Target, the SH3 domain of human PML-RARA-regulated adapter molecule 1: KAEREFRKKFKFEGEIVVHTKMMIDPNAKTRRGGGKHLGIRRGEILEVIEFTSNEEMLCRDPKGKYGYVPRTALLPLET

Starting antibody Fv, with VH and VL each numbered sequentially: VH: EVQLVQSGAEVKKPGASVKVSCKASGYTFTSYGMHWVRQAPGQGLEWIGGIFISSGTPKYRQKFQGRVTMTADTSTSTVYMELSSLRSEDTAVYYCARLEMPRPDDDDDDDFPVWGQGTLVTVSS VL: DVQVTQSPSSLSASVGDRVTITCRSSQSIRDDYGANFLSWYLHKPGKAPQLLIYEASNRASGVPDRFSGSGSGTDFTLTISSLQPEDFATYYCMQDYYLPITFGQGTKVEIK

Predicted complex (target, then binder):
Amino acid sequence: KAEREFRKKFKFEGEIVVHTKMMIDPNAKTRRGGGKHLGIRRGEILEVIEFTSNEEMLCRDPKGKYGYVPRTALLPLET
Amino acid sequence: EVQLVQSGAEVKKPGASVKVSCKASGYTFTSYGMHWVRQAPGQGLEWIGGIFISSGTPKYRQKFQGRVTMTADTSTSTVYMELSSLRSEDTAVYYCARLEMPRPDDDDDDDFPVWGQGTLVTVSS
Amino acid sequence: DVQVTQSPSSLSASVGDRVTITCRSSQSIRDDYGANFLSWYLHKPGKAPQLLIYEASNRASGVPDRFSGSGSGTDFTLTISSLQPEDFATYYCMQDYYLPITFGQGTKVEIK
């Protein structure tokens, strides 16, 4: 299952909690992703799992794939 | 089976508007974007714009900005493209397309582009 | 806007010929992970475009081995190793690294 693969790959042992949702900037360049990095699909809504660093967030996409996404590619959904 | 089914051919006069529909089936509609591409007679393929379904956010090619509106109705899994102030040079076949590509590291990724059958819009006096 | 320019605009060939079509992007369309966001499509009148190659070199599902793609950054090539009767069509490259998505002007492959 995708969750087991995620925990193994990312060494993630805690409870998986969705802290918020964010949108990939519709103007962002596409990015394939690879390894631990999630690909960029413009306008896609991602679930934020962990506020990993000042530069990246750990996210989950609509298909249940996990990966890091640059903060510069993410926009808040609504304020 | 993933399908995109478009509305039928339209004949319009210059200055009118046209609204083409694209009904999606066979996949989770809100997980993808939808793009519109046209081909005028004797011309190549031209991207008009796209709408990112989950956010509802459209993006348009600059030459169409102000004349095109793309919307989505999630209750019917249908995307619409409306083009206004039609000119003879807008005569074309208009396609909707889901343009996602497979990711190389993803065994479950079966994303491939899917195109509608095309809608001929003819603008003539 | 990123322009992609195809060469040639048209060509005449016989069944069995090797055909090459080039596509040149005005800016690099290769990302930080080495992926090239260049696709090749086949288009016949009255039909929807058909994907042949994605990420410059990957054959789409069900596409025959005679189709291959190569290149990186700005310069890309589609090769048809032995042209078949069903391959007479117009071919387009497309980049989707940047918005707006842009297509080459097309290469019409005609029977000689």

All structures and binding outcomes described here were predicted by computation, and none was measured in an assay.

## Variant 1

VH R103P with VL A35V/F37I underperformed the starting design in silico, so the latter remained the reference. Proline still lay against target R41 but gave up the arginine's salt bridge to target D61. VL V35 lost the alanine's contact with target R32, and VL I37 only grazed target T30, where phenylalanine had covered T30 through R32. Any of these losses could have contributed.

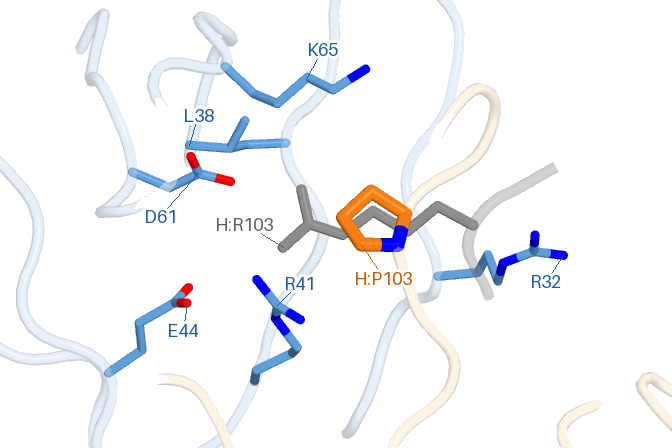
VH R103P near target R41, E44 and D61, with the old side chain in gray, the new one in orange and target residues in blue. The close-ups each come from a single predicted structure, whose polar contacts are dashed; the text follows the consensus of the predictions, so the two can differ.

## Variant 2

VH P104R with VL A35Y/F37I gave a slight predicted gain and became the reference. The CDR-H3 proline had rested on target R32, whereas arginine reached target L38 and hydrogen-bonded to the backbone of Y66, despite nearing the like charge of target K9. VL Y35 kept the contact with target R32. VL I37 again made little contact, so the other changes may have offset the missing ring.

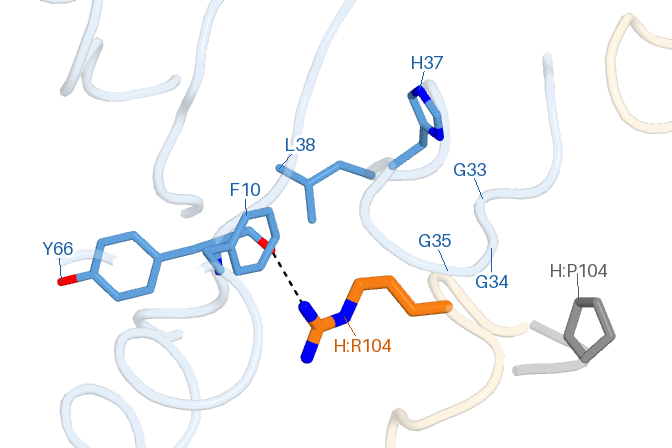
VH P104R near target H37, L38 and Y66, with the old binder overlaid on the new pose.

## Variant 3

VH S31D/S54I/R103T was predicted to be neutral and was not kept. VH D31 stayed peripheral, like the serine, while VH I54 settled against target I45. Threonine preserved a backbone hydrogen bond to target G33 but lost the arginine's salt bridges to target E44 and D61. It also removed a positive charge beside target R41, which may have balanced that cost.

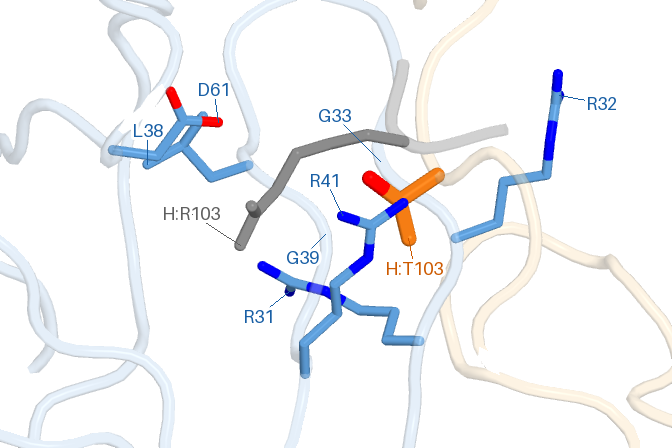
VH R103T among target G33, R41 and D61.

## Variant 4

VH S55T/R103G/R104P produced a large predicted loss. Glycine gave up the arginine's network with target G33, L38, G39, R41, E44 and D61. Proline lay along target R32 to G34 instead of reaching L38 and Y66. In CDR-H2, threonine touched target M23 but lost the serine's hydrogen bond to target G43. Stripping the CDR-H3 side chains seemed the likeliest cause, though no change was isolated.

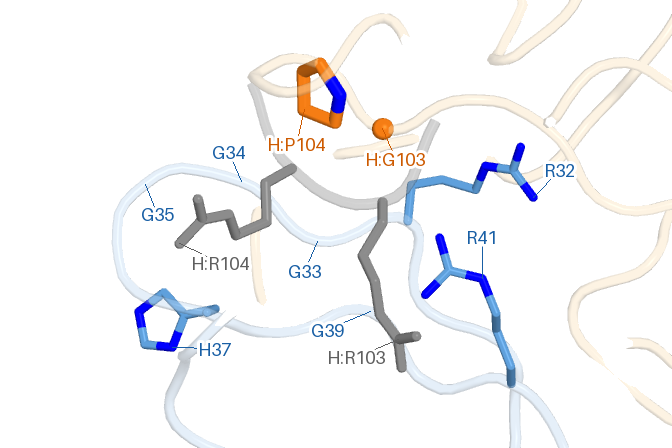
VH R103G/R104P beside target R32, G33, G34 and R41.

## Variant 5

VH D105N made no appreciable difference in silico, and the reference stood. The aspartate's salt bridge with target R32 gave way to a hydrogen bond from asparagine to the backbone of target H37, and the neighbouring VH arginines shifted their contacts. One polar interaction appeared to stand in for another.

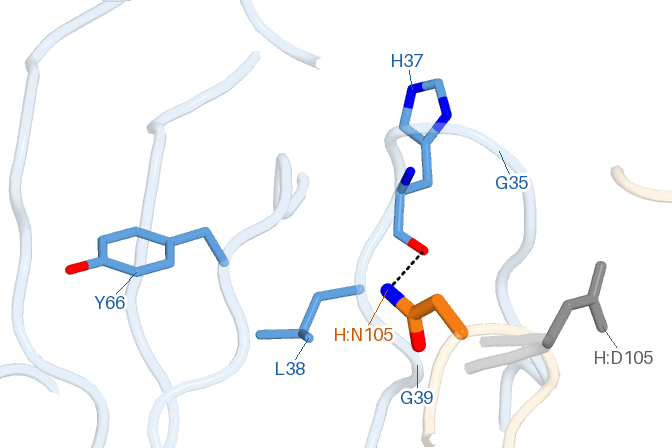
VH D105N near target G35, H37 and L38, with the old binder overlaid on the new pose.

## Variant 6

VH P102V with VL Y33D/Y98D outperformed the reference in silico and replaced it. The VL tyrosines had leaned on basic target residues without complementing their charge. Now VL D33 formed a salt bridge with target R31, and VL D98 did the same with target K29. VH V102 fitted against target G39 and R41, where proline had only brushed R32. Charge pairing was a plausible source of the gain, but the valine may have shared in it.

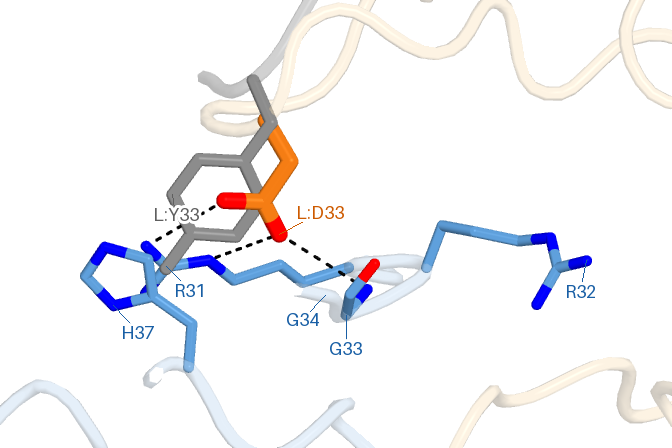
VL Y33D beside target R31, G33 and H37.

## Variant 7

VH P58A was predicted to be neutral, leaving the reference unchanged. Neither proline nor alanine made lasting contact with the target from this CDR-H2 position, which probably explained the tolerance.

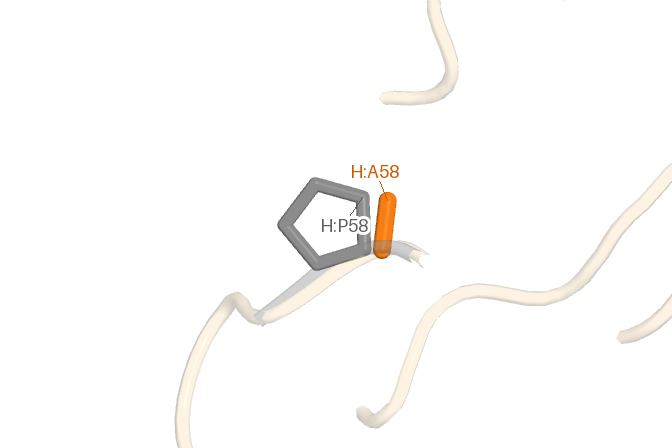
VH P58A, with no target residue near enough to be drawn.

## Variant 8

VH Y32L with VL I37Y/L99W was expected to hurt binding severely. In the reference, VH Y32 lay against target R41, VL I37 against target T30 and VL L99 against target R42. The variant could not be placed reliably on the target, so its contacts offered no explanation. Crowding by the larger VL side chains was one possibility.

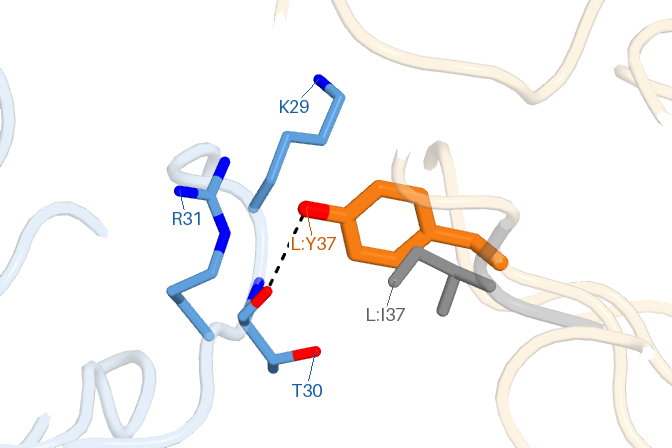
VL I37Y near target K29, T30 and R31, with the old binder overlaid on the new pose.

## Variant 9

VH F52Q/D110Y with VL Y97D underperformed by a wide margin in silico. VH F52 had covered target P26, R42 and G43, and VL Y97 had rested on target K29 while its backbone bonded to T30 and R42. VH D110 had no stable partner. The new complex was too uncertain to interpret, so the loss of those aromatic contacts remained only a suspected cause.

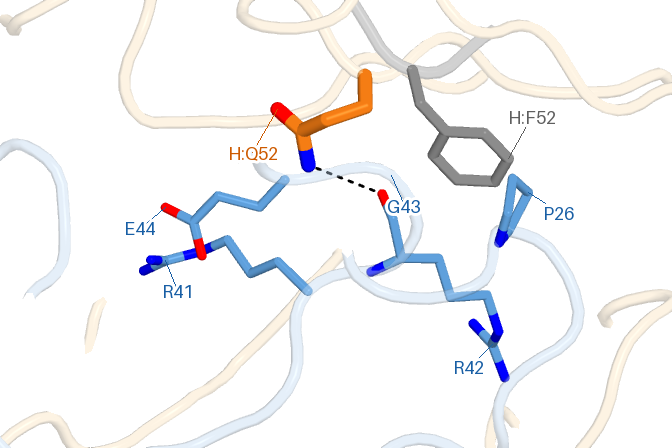
VH F52Q beside target P26, R42 and G43.

## Variant 10

VH E100Y/R104D with VL E55W brought a slight predicted loss. VH Y100 stayed against target R41 and added a hydrogen bond to K63. VH D104 paired with target R32, abandoning the arginine's salt bridges to target E44 and D61. VL W55 still touched target R32 but could not pair with its charge as glutamate had. The new interactions apparently fell just short of replacing the old.

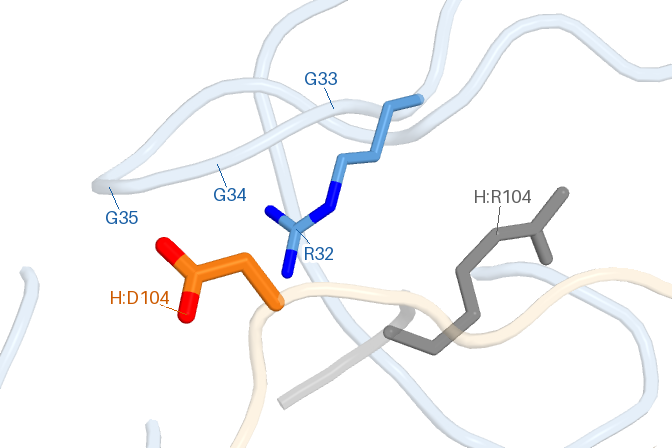
VH R104D near target R32, G33 and G34, with the old binder overlaid on the new pose.

## Variant 11

VH R103D was predicted to be slightly beneficial and was carried forward. In the outgoing reference, this arginine sat close to the like charge of target R32. Aspartate kept the backbone hydrogen bond to that residue, lay against target L38 and K65, and bonded to the backbone of target G39. An acid probably suited these basic surroundings better, although nearby target D61 may have limited the benefit.

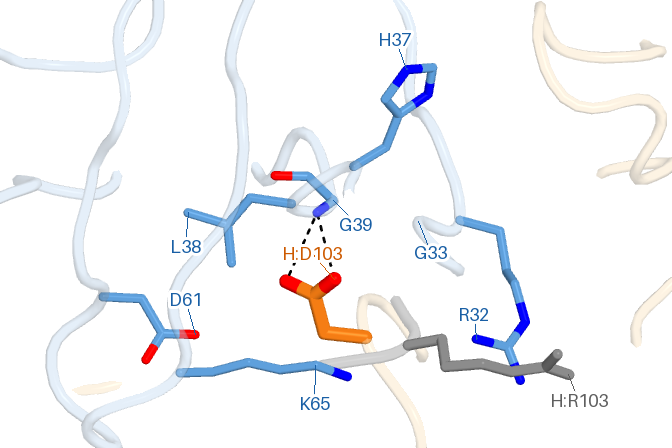
VH R103D among target R32, G39, D61 and K65.

## Variant 12

VH D103R with VL D33Y/Y35V was predicted to be deleterious. The restored arginine only skimmed target R32 and G33, losing the aspartate's hydrogen bonds and its contacts with target L38 and K65. VL Y33 retained contact with target R31 and H37, and VL V35 with target R32. The direction agreed with variant 11, though the VL changes may have added to the loss.

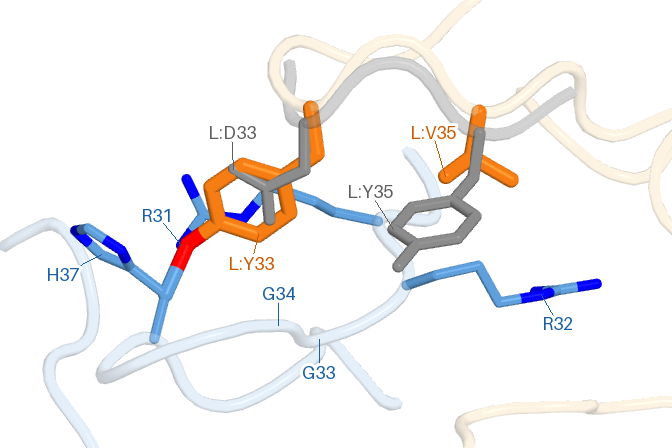
VL D33Y/Y35V beside target R31, R32 and H37.

## Variant 13

VH V102W/R104Y/D111E slightly underperformed in silico. Tryptophan reached target E44, D61 and K63 but lost the valine's backbone hydrogen bond to target R41. Tyrosine bonded to target G39 and R41 in place of R32. Glutamate touched target K63 without the aspartate's salt bridge, and VH Y32 lost its contacts. The bulkier loop seemed to gain interactions at the expense of existing ones.

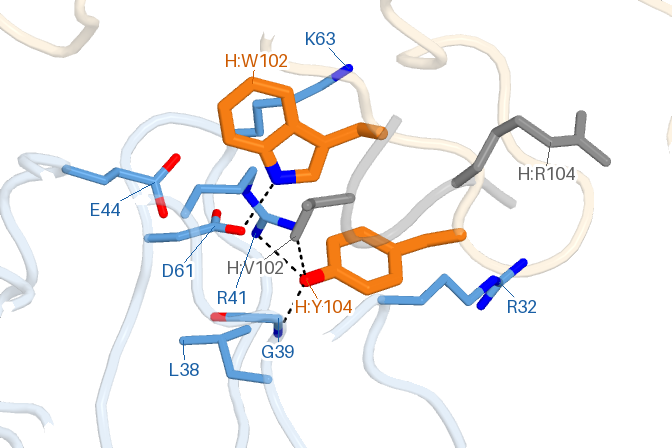
VH V102W/R104Y among target G39, R41, D61 and K63.

## Variant 14

A small predicted loss followed from VH Y32Q. Glutamine still lay against target R41 but did not reproduce the tyrosine's hydrogen bond to target K63, and VH V102 also came away from target R41. The rigid ring may have been better at engaging both basic residues at once.

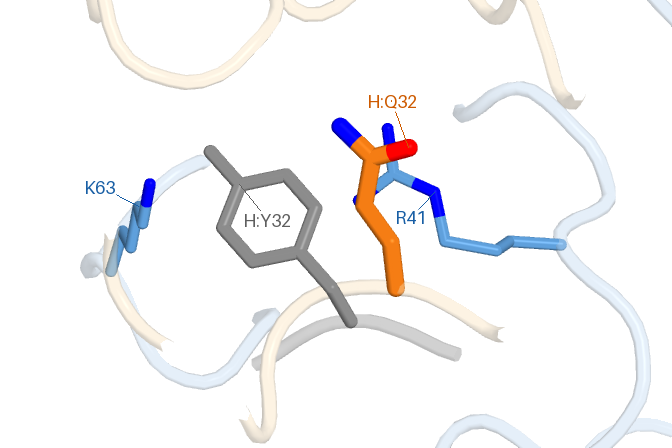
VH Y32Q with target R41 and K63.

## Variant 15

VL Y97E was expected to hurt binding. Glutamate kept the tyrosine's contact with target K29 and its backbone hydrogen bonds to target T30 and R42, so the local contacts did not explain the result. Farther away, VH Y32 lost its bond to target K63, and VH F52 and S55 lost interactions with target G43, suggesting a subtle shift across the interface.

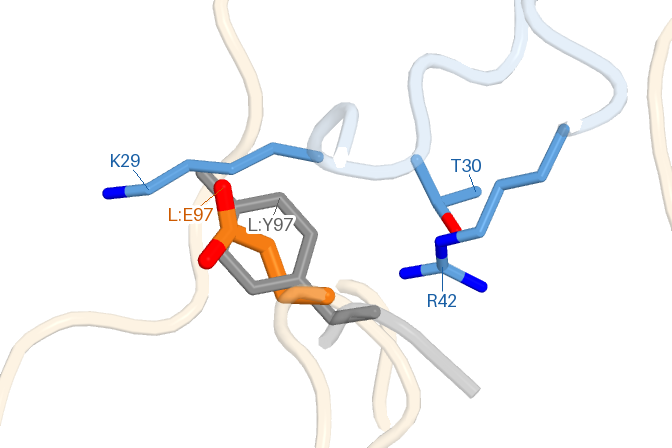
VL Y97E beside target K29, T30 and R42.

## Variant 16

VH S54Y underperformed the reference in silico. Tyrosine pressed against target I45, which serine had scarcely reached, but neighbouring VH S55 lost its hydrogen bond to the backbone of target G43. The bonds from VH Y32 to target K63 and VH V102 to target R41 also disappeared. The ring may have been too large to fit without disturbing the pose.

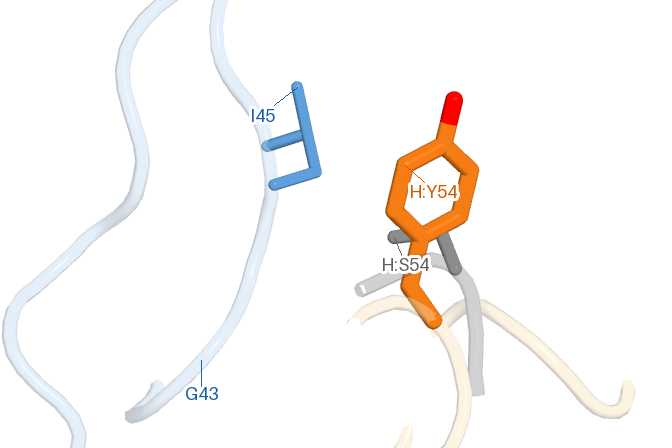
VH S54Y next to target G43 and I45.

## Variant 17

VH D103G/R104P with VL Y35V registered a predicted loss. Glycine retained backbone bonding to target R32 but lost the aspartate's hydrogen bond to target G39. Proline took over the contacts with target L38 and K65 while giving up the arginine's backbone bond to target R32, which VL V35 still touched. As in variant 4, a glycine and proline pair may have shaped CDR-H3 poorly.

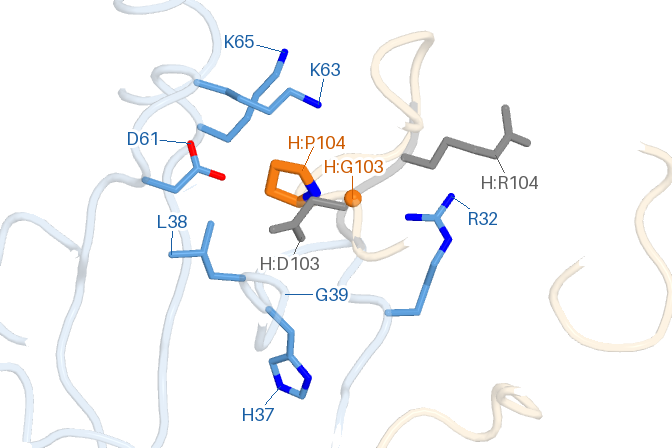
VH D103G/R104P among target R32, L38, G39 and K65.

## Variant 18

VH S31N/S54A/P58A was expected to help slightly and became the reference. VH A54 gave target I45 a small nonpolar partner, and VH S55 kept its hydrogen bond to target G43. VH N31 remained marginal and VH A58 stayed clear of the target. Elsewhere, VH D103 gained a salt bridge with target K65, while VH K59 lost its bond to target N27. VH S54A was a plausible contributor but was never tested alone.

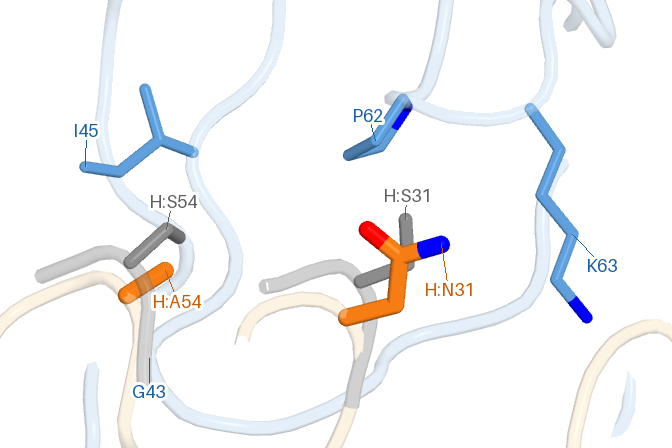
VH S31N/S54A near target G43, I45, P62 and K63.

## Final design

Variant 18 was the best overall and far outperformed the starting design in silico, with a confidently modelled interface. It carried VH S31N/S54A/P58A/P102V/R103D/P104R and VL Y33D/A35Y/F37I/Y98D.

Final sequence: VH: EVQLVQSGAEVKKPGASVKVSCKASGYTFTNYGMHWVRQAPGQGLEWIGGIFIASGTAKYRQKFQGRVTMTADTSTSTVYMELSSLRSEDTAVYYCARLEMVDRDDDDDDDFPVWGQGTLVTVSS VL: DVQVTQSPSSLSASVGDRVTITCRSSQSIRDDDGYNILSWYLHKPGKAPQLLIYEASNRASGVPDRFSGSGSGTDFTLTISSLQPEDFATYYCMQDYDLPITFGQGTKVEIK

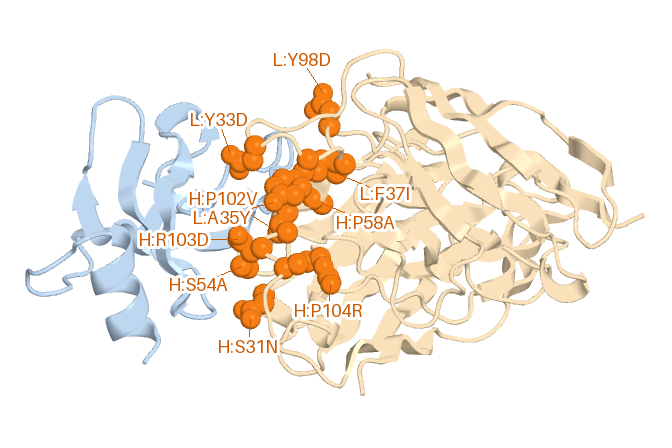
The final complex, with the target in pale blue, the binder in pale orange and side chains that differ from the start as orange spheres.

## What the predictions favored

The predictions favored acids placed to meet the target's basic residues. In the final model, VL D98, D33, E55 and D96 paired with target K29, R31, R32 and R42, respectively. VH D103 and D105 met target K65, and VH D111 met target K63. Backbone hydrogen bonds from VL D96 and Y97 and from VH V102 to R104 anchored the loops around target T30, R32, R41 and R42.

Negative charge was not favored everywhere. Tyrosine beat glutamate at VL 97 and glutamine at VH 32, each in a single change. The best designs also kept VH F52 over target P26, R42 and G43, VL L99 against target R42, and arginine at VH 104, although these were tested only in combinations. A small side chain at VH 54 suited target I45 while sparing the bond from VH S55 to target G43.

The predictions argued against tyrosine at VH 54. Glycine or proline at VH 103 and valine at VL 35 appeared only in losing variants, as did extra bulk at VL 99 or tryptophan at VH 102, but always alongside other changes, so the case for avoiding them was less certain.